The target is a VRR-NUC domain-containing protein from Deinococcus.

Target sequence (residues written without a prefix): MPLTEAETEAQISDILKRHHWYPVKTDAALVIRGRGRVPRSHIPLGFPDMTYLLALPGTSLCLAALVETKTLKGKLRDSQTARHAELKDLYDLHVHVLRDPAQALALVTEAQRVLGMLKAGLP

Starting antibody Fv (H: for heavy, L: for light, each chain numbered sequentially): VH: QVQLVQSGAEVKKPGESLKISCKGSGYTFTDYLIGWVRQKPGKGLEWVGIIHSGENIIRYSPSFQGLVTFSADKSSSTAYLQWSSLQASDTAIYYCARINLPYFAWAMDVWGQGTTVTVSS VL: QSVLTQPPSASGTPGQRVTISCSGGSSDIDIDKVNWYQQLPATAPKLLIYNNNKRPSGVSDRFSGSKSGTSASLAISGLQSVDEADYFCAAYDDNPSRFLFGGGTKLTVL

Predicted complex (target, then binder):
Amino acid sequence: MPLTEAETEAQISDILKRHHWYPVKTDAALVIRGRGRVPRSHIPLGFPDMTYLLALPGTSLCLAALVETKTLKGKLRDSQTARHAELKDLYDLHVHVLRDPAQALALVTEAQRVLGMLKAGLP
Amino acid sequence: QVQLVQSGAEVKKPGESLKISCKGSGYTFTDYLIGWVRQKPGKGLEWVGIIHSGENIIRYSPSFQGLVTFSADKSSSTAYLQWSSLQASDTAIYYCARINLPYFAWAMDVWGQGTTVTVSS
Amino acid sequence: QSVLTQPPSASGTPGQRVTISCSGGSSDIDIDKVNWYQQLPATAPKLLIYNNNKRPSGVSDRFSGSKSGTSASLAISGLQSVDEADYFCAAYDDNPSRFLFGGGTKLTVL
Repeated sequence: MPLTEAETEAQISDILKRHHWYPVKTDAALVIRGRGRVPRSHIPLGFPDMTYLLALPGTSLCLAALVETKTLKGKLRDSQTARHAELKDLYDLHVHVLRDPAQALALVTEAQRVLGMLKAGLP
Repeated sequence: QVQLVQSGAEVKKPGESLKISCKGSGYTFTDYLIGWVRQKPGKGLEWVGIIHSGENIIRYSPSFQGLVTFSADKSSSTAYLQWSSLQASDTAIYYCARINLPYFAWAMDVWGQGTTVTVSS
Repeated sequence: QSVLTQPPSASGTPGQRVTISCSGGSSDIDIDKVNWYQQLPATAPKLLIYNNNKRPSGVSDRFSGSKSGTSASLAISGLQSVDEADYFCAAYDDNPSRFLFGGGTKLTVL
């Protein structure tokens, strides 16, 4: 039975947490405020569901990965497509669209490669 | 050096079970996916599936779902491919390969030598 | 049939440049990152090119890869008799999570 979007996101987060990433929910999902449902404050419409942060040891900075979780057949909404394009075109930021928790392993591997490069280059 | 060493050739009859092995060395085995690939005589490469022993992730190609089982032994850095009931159509060379993920390319960067499985009456 | 389409054969003479194509065709697969494997006769495949155009350590610079749109190419310059092999393109497809292999191209060196 295929995973739901929420189950996929939870499993991705579990894998990344075991590799020391800190998960932050950053989507503009509606929340109940007062008499209605509104977007979360300060998160732009269509922003990726999750932002995962990983420390750069010995610095005050971190790596970040922007992740949109979809089911196997899920499609990006128009607002997500537009936001992802803005992030790439204006800020050179890539959003990872993940549909299988195994795909989180690619983020783990890429971060290890980047950290290895930084260690080799630091005095 | 990174190596994958597979178990030796097998000659079996239809209906018999089989378990073949792929032992990794020279790297942290639990950090990487192992892919299984079938090549029938005179044919191309077919993906059988993947296993990640560290995260307990197993994915089968739809063509192999229910026909094979993957497992691994972390302490011996060994992945296994097994059949409960072989058929003549399972006759092929079976490769294991390490899947490396830099640049998100999912590349099979190290291959075992292959295990030839012959199933005939 | 294979989702990634390759010509079944290719040929050239020593010293020539030969290209082998790989295409997703009309499939709904977003082929973004193509890998190439060389399989010499009676041997295991070997990674030749990854991420469209990157060579692993130890692979001759006579081999190069490129991608344009939904089509990828492997190029072999200065063709040698030892290049006679089967060549497979491959990609990871994230929907569903699976590995795709082209049908293979048998390269003959005349």

Every structure and binding outcome here comes from computation, not from experiment.

## Trial 1

L:Y92, in CDR-L3, packs against the target's Q103 and hydrogen-bonds to it. Does L:Y92→L help or hurt?

Result: It helps predicted binding, and the variant becomes the working design. The leucine makes no lasting target contact. L:P96 now meets Q103, while L:N95 loses its hydrogen bond to the L72 backbone and its contact with R99, and L:S97 eases away from D100. These contacts do not explain the gain, but they suggest that the tyrosine's hydrogen bond is dispensable.

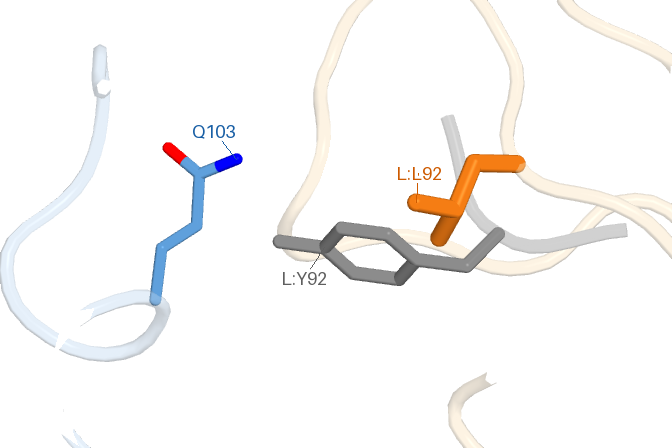
L:Y92→L beside Q103, with the old side chain in gray, the new one in orange and the target in blue. In every panel, a dashed line is a polar contact in that particular model; some don't hold up in repeat predictions, and the text doesn't count them.

## Trial 2

H:L33 in CDR-H1 and H:H52 in CDR-H2 both rest on L105, in a target helix. How does H:L33→A/H:H52→Y affect affinity?

Result: Predicted affinity falls sharply, and the model cannot place the antibody reliably. Alanine may leave L105 poorly covered, or tyrosine may crowd it; the paired mutations cannot be judged separately.

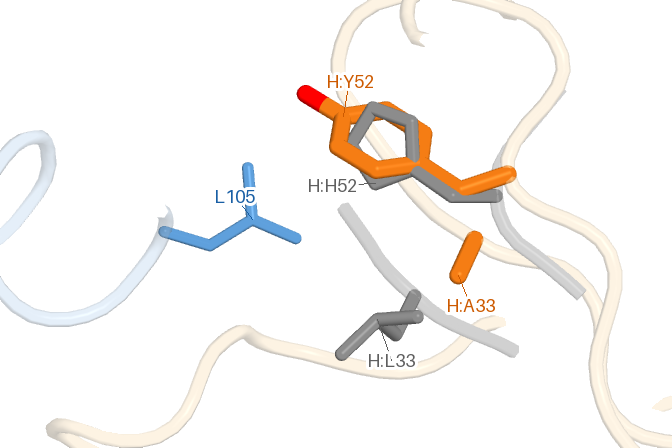
H:L33→A and H:H52→Y with the target's L105.

## Trial 3

H:F104, in CDR-H3, lies against the target's H96, A106 and L107, while L:S97 in CDR-L3 grazes D100. True or false: compared with the working design, H:F104→M/L:S97→T changes binding very little.

Result: False; modelled binding deteriorates badly. The methionine finds no stable contact, although L:T97 packs against D100 and H:E55 reaches L105. A flexible chain probably replaces the flat ring poorly on this largely nonpolar patch, though the threonine may share the blame.

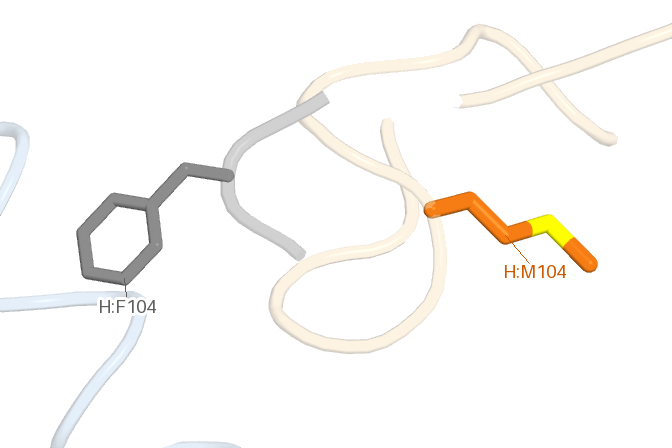
H:F104→M, with the old binder laid onto the new pose and no target residue near enough to draw.

## Trial 4

In CDR-H2, H:E55 forms a salt bridge with the target's R18, hydrogen-bonds to H19 and touches I15. H:R59 forms a salt bridge with D100. Would H:E55→Q/H:R59→N disrupt binding?

Result: Yes, predicted binding is severely disrupted, and no dependable pose emerges. Amides can hydrogen-bond but carry no charge, so the likely cause is the loss of one or both salt bridges.

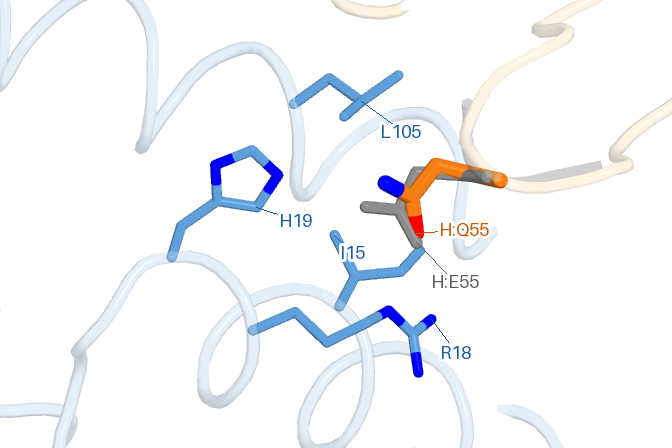
H:E55→Q laid onto the earlier pose, near I15, R18, H19 and L105.

## Trial 5

In CDR-H3, H:Y103 packs against the target's R113 and makes a backbone hydrogen bond to E110. Its neighbour H:F104 contacts H96, A106 and L107. What is the binding consequence of H:Y103→F/H:F104→W?

Result: Computed binding is greatly reduced. H:F103 lies against E110 and R113 without the hydrogen bond, and H:W104 holds no consistent contact. Tryptophan may be too bulky for the phenylalanine's site, but the change at H:103 could also contribute.

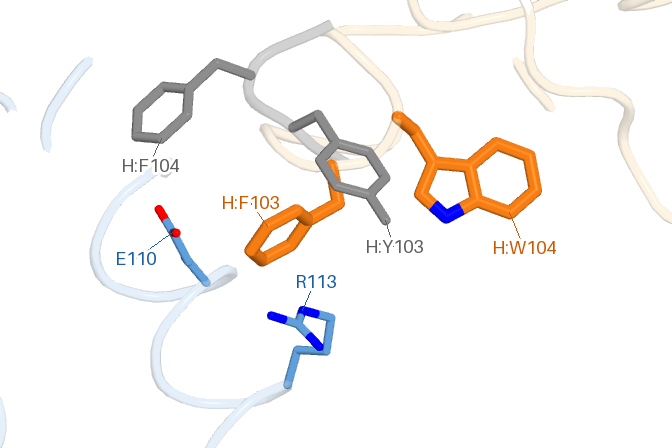
H:Y103→F and H:F104→W near E110 and R113, with the old binder laid onto the new pose.

## Trial 6

H:E55 engages the target's I15, R18 and H19, while H:Y103 engages E110 and R113. Does H:E55→Y/H:Y103→S help or hurt?

Result: It hurts predicted binding greatly, leaving the antibody's placement uncertain. One mutation removes the charge facing R18 and the other removes the ring beside R113. Either could account for the drop.

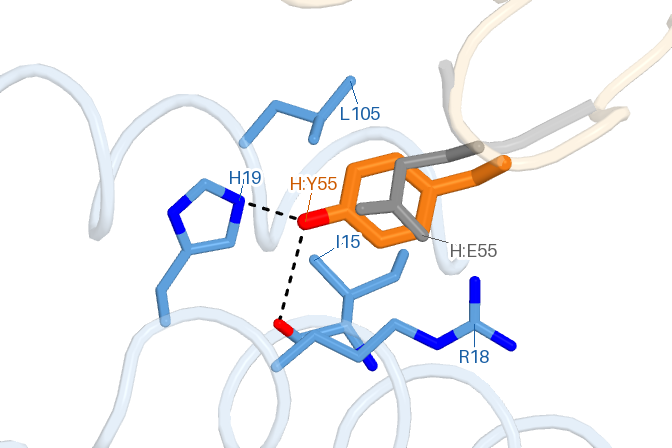
H:E55→Y with the target's I15, R18, H19 and L105.

## Trial 7

H:F104 sits against the target's H96, A106 and L107, and L:N95 in CDR-L3 only brushes L72. What effect does H:F104→M/L:N95→G have on affinity?

Result: Expected affinity decreases steeply, with no trustworthy model of the complex. Methionine at H:104 has now fared badly with two different partners, which points toward the missing ring. Glycine could also loosen CDR-L3.

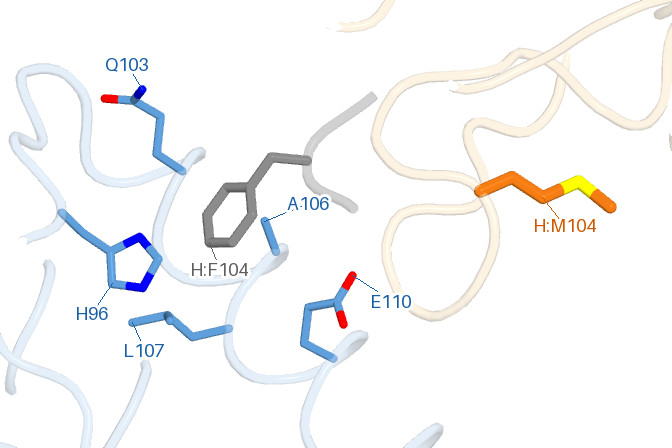
H:F104→M laid onto the earlier pose, among H96, Q103, A106, L107 and E110.

## Trial 8

H:R59 pairs with the target's D100, and H:P102 in CDR-H3 lightly touches T109 and E110. True or false: H:R59→E/H:P102→R leaves binding much as it is in the working design.

Result: False; predicted binding is far poorer, and the pose is unresolved. Glutamate would put a negative charge opposite D100, while arginine removes a proline that may shape CDR-H3. Both are plausible causes.

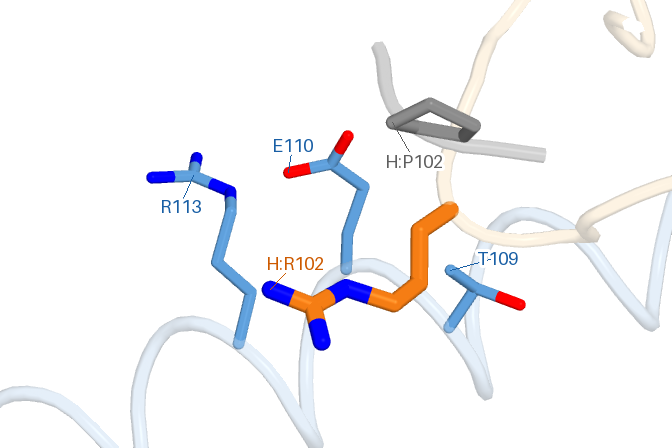
H:P102→R laid onto the earlier pose, near T109, E110 and R113.

## Trial 9

H:L101, in CDR-H3, covers L105, A106 and T109 along one face of a target helix. Would H:L101→P disrupt binding?

Result: Yes, modelled binding suffers heavily. Proline keeps A106 and T109 but loses L105, and H:Y103 no longer packs against R113. New contacts do not compensate: H:D31 makes a backbone hydrogen bond to T109 and touches Q112, and H:Y32 meets T109. Proline restricts the backbone and lacks an amide hydrogen, so it may distort the loop.

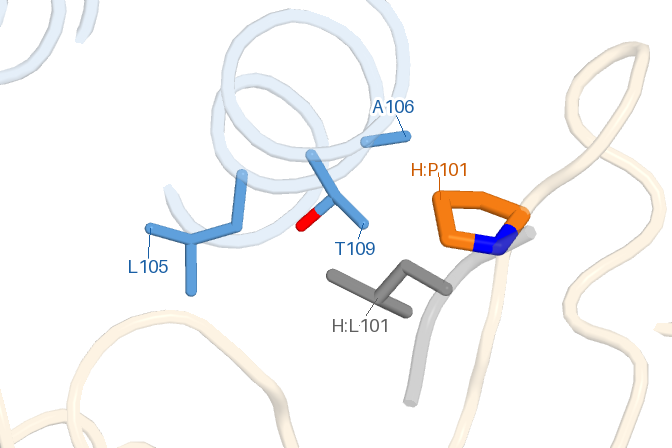
H:L101→P with the target's L105, A106 and T109.

## Trial 10

The ring of H:F104 contacts the target's H96, A106 and L107. How would you summarise the binding consequence of H:F104→Y?

Result: Predicted binding is much reduced, and no convincing pose is found. The only addition is a hydroxyl, which suggests that the site has no room or no hydrogen-bonding partner at the tip of the ring.

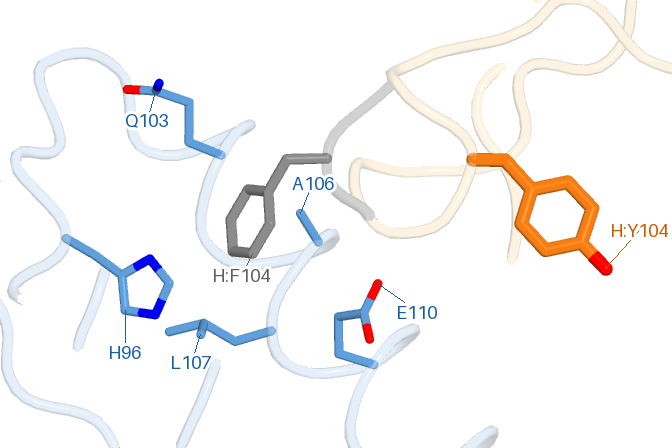
H:F104→Y laid onto the earlier pose, among H96, Q103, A106, L107 and E110.

## Trial 11

H:L33, in CDR-H1, packs against the target's L105. Does H:L33→F help or hurt?

Result: It helps in the prediction, and the mutation joins L:Y92→L in the working design. Phenylalanine keeps L105 and reaches A102, while H:E55 also comes against L105. The larger nonpolar side chain probably covers this hydrophobic helix face more fully.

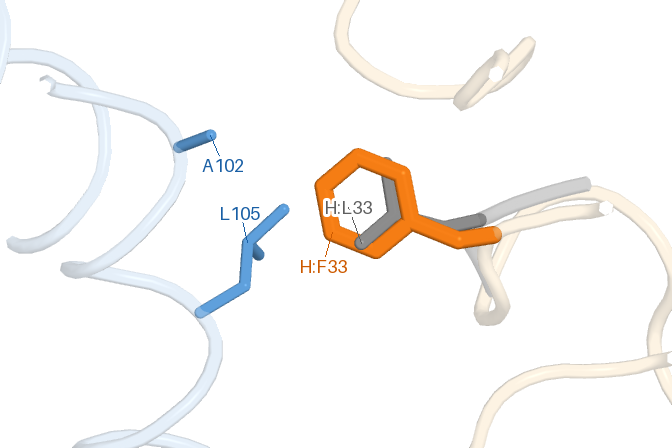
H:L33→F with the target's A102 and L105.

## Trial 12

In the current working design, H:F104 touches the target's H96, A106, L107 and E110. How does H:F104→A affect affinity?

Result: Computed affinity decreases, plainly though not drastically. Alanine retains only a faint contact with A106. Taken with the methionine, tryptophan and tyrosine variants, this suggests a site closely matched to phenylalanine, where a gap may cost less than an ill-fitting side chain.

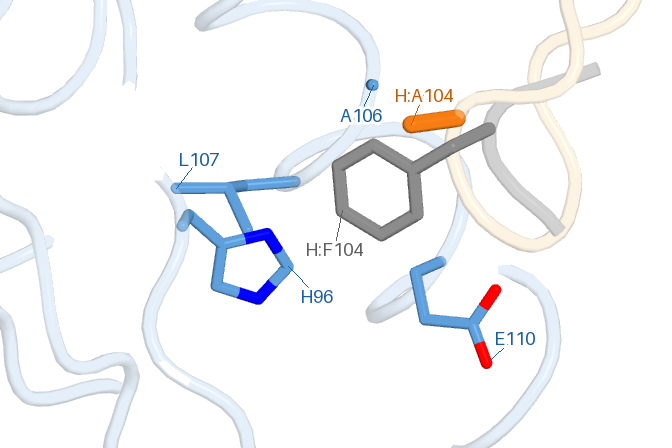
H:F104→A with the target's H96, A106, L107 and E110.

## Trial 13

H:L101 lies against the target's L105, A106 and T109, and L:P96 in CDR-L3 rests on D100. True or false: compared with the working design, H:L101→I/L:P96→F changes binding very little.

Result: False; predicted binding improves, and both mutations are carried forward. H:I101 keeps A106 and T109 but not L105, L:F96 covers D100 and A102, and H:W106 loses Q103. The new ring may bury more surface at the start of the helix, though neither mutation is tested alone. Since isoleucine also gives up L105, proline's poor showing at H:101 more likely reflects its backbone than that lost contact.

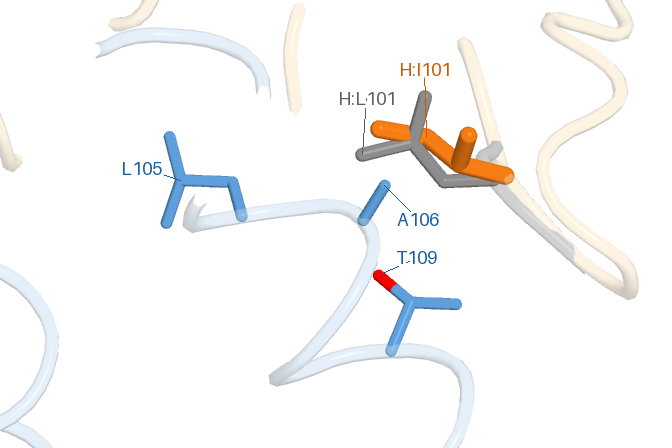
H:L101→I with the target's L105, A106 and T109.

## Trial 14

H:E55 bonds to the target's R18 and H19 and packs against I15 and L105. L:F96 covers D100 and A102. Would H:E55→D/L:F96→Y disrupt binding?

Result: Yes, modelled binding is plainly weaker. Aspartate preserves the salt bridge and hydrogen bond but loses I15 and L105. L:Y96 leaves D100 and A102 and just skims Q103. H:I57 gains L105 and H:W106 regains Q103, without making up the difference. Lost packing at either mutated position could be responsible.

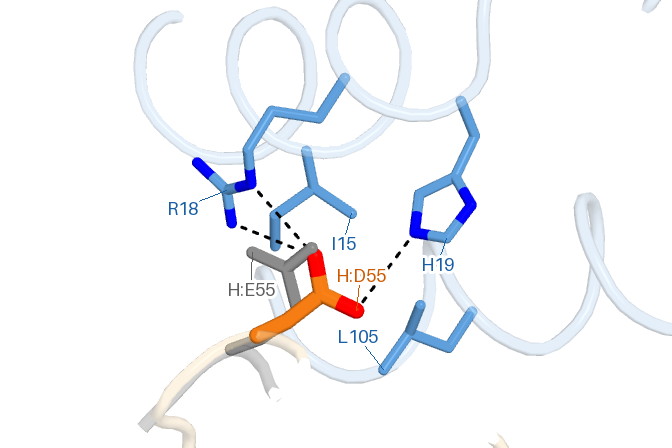
H:E55→D with the target's I15, R18, H19 and L105.

## Trial 15

H:I57, in CDR-H2, packs against the target's A102. What is the binding consequence of H:I57→N?

Result: Predicted binding is greatly reduced. Asparagine touches both A102 and L105, and L:N95 gains L72, so the contacts alone do not explain the loss. A polar amide probably pays a price for shedding water against side chains that offer no hydrogen bond.

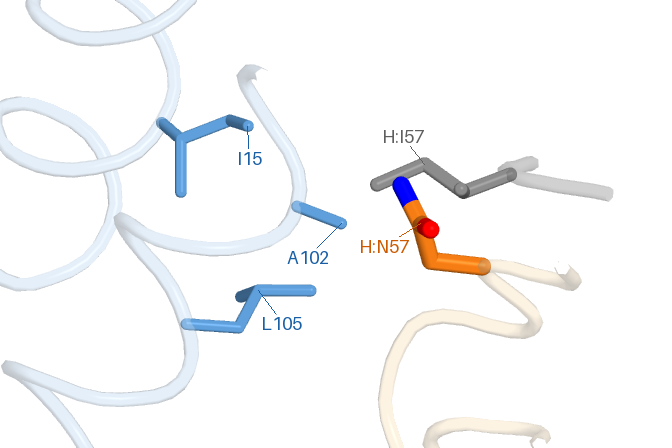
H:I57→N with the target's I15, A102 and L105.

## The best design

The best design is the one from trial 13, combining L:Y92→L, H:L33→F, H:L101→I and L:P96→F. It is predicted to bind far better than the starting antibody, and its interface is modelled with confidence.

Final sequences: VH: QVQLVQSGAEVKKPGESLKISCKGSGYTFTDYFIGWVRQKPGKGLEWVGIIHSGENIIRYSPSFQGLVTFSADKSSSTAYLQWSSLQASDTAIYYCARINIPYFAWAMDVWGQGTTVTVSS VL: QSVLTQPPSASGTPGQRVTISCSGGSSDIDIDKVNWYQQLPATAPKLLIYNNNKRPSGVSDRFSGSKSGTSASLAISGLQSVDEADYFCAALDDNFSRFLFGGGTKLTVL

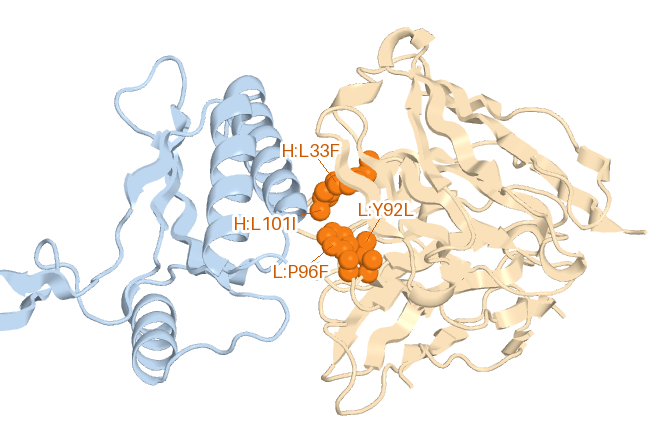
The final complex, with the target in pale blue, the binder in pale orange and the side chains that differ from the start as orange spheres.

## What this target wants

The predictions favor nonpolar coverage of the target helix bearing A102, L105, A106 and T109. Phenylalanine at H:33 meets L105 alongside H:H52, and isoleucine at H:57 meets A102. Isoleucine at H:101 and phenylalanine at L:96 are favored as a pair, the first on A106 and T109 and the second on D100 and A102. H:104 appears especially selective: phenylalanine fits against H96, A106, L107 and E110, and every variant that replaces it scores lower.

Around this core, the predictions favor keeping glutamate at H:55 for R18 and H19, arginine at H:59 for D100, and tyrosine at H:103 for E110 and R113, although these positions change only in paired mutations. L:92 does better as leucine than as tyrosine, despite making no direct contact.

The models argue against a polar amide at H:57, proline at H:101, an added hydroxyl or a stripped ring at H:104 and, less certainly, removing or reversing the salt-bridge charges. Well-matched shape and chemistry appear to matter more here than simply adding contacts.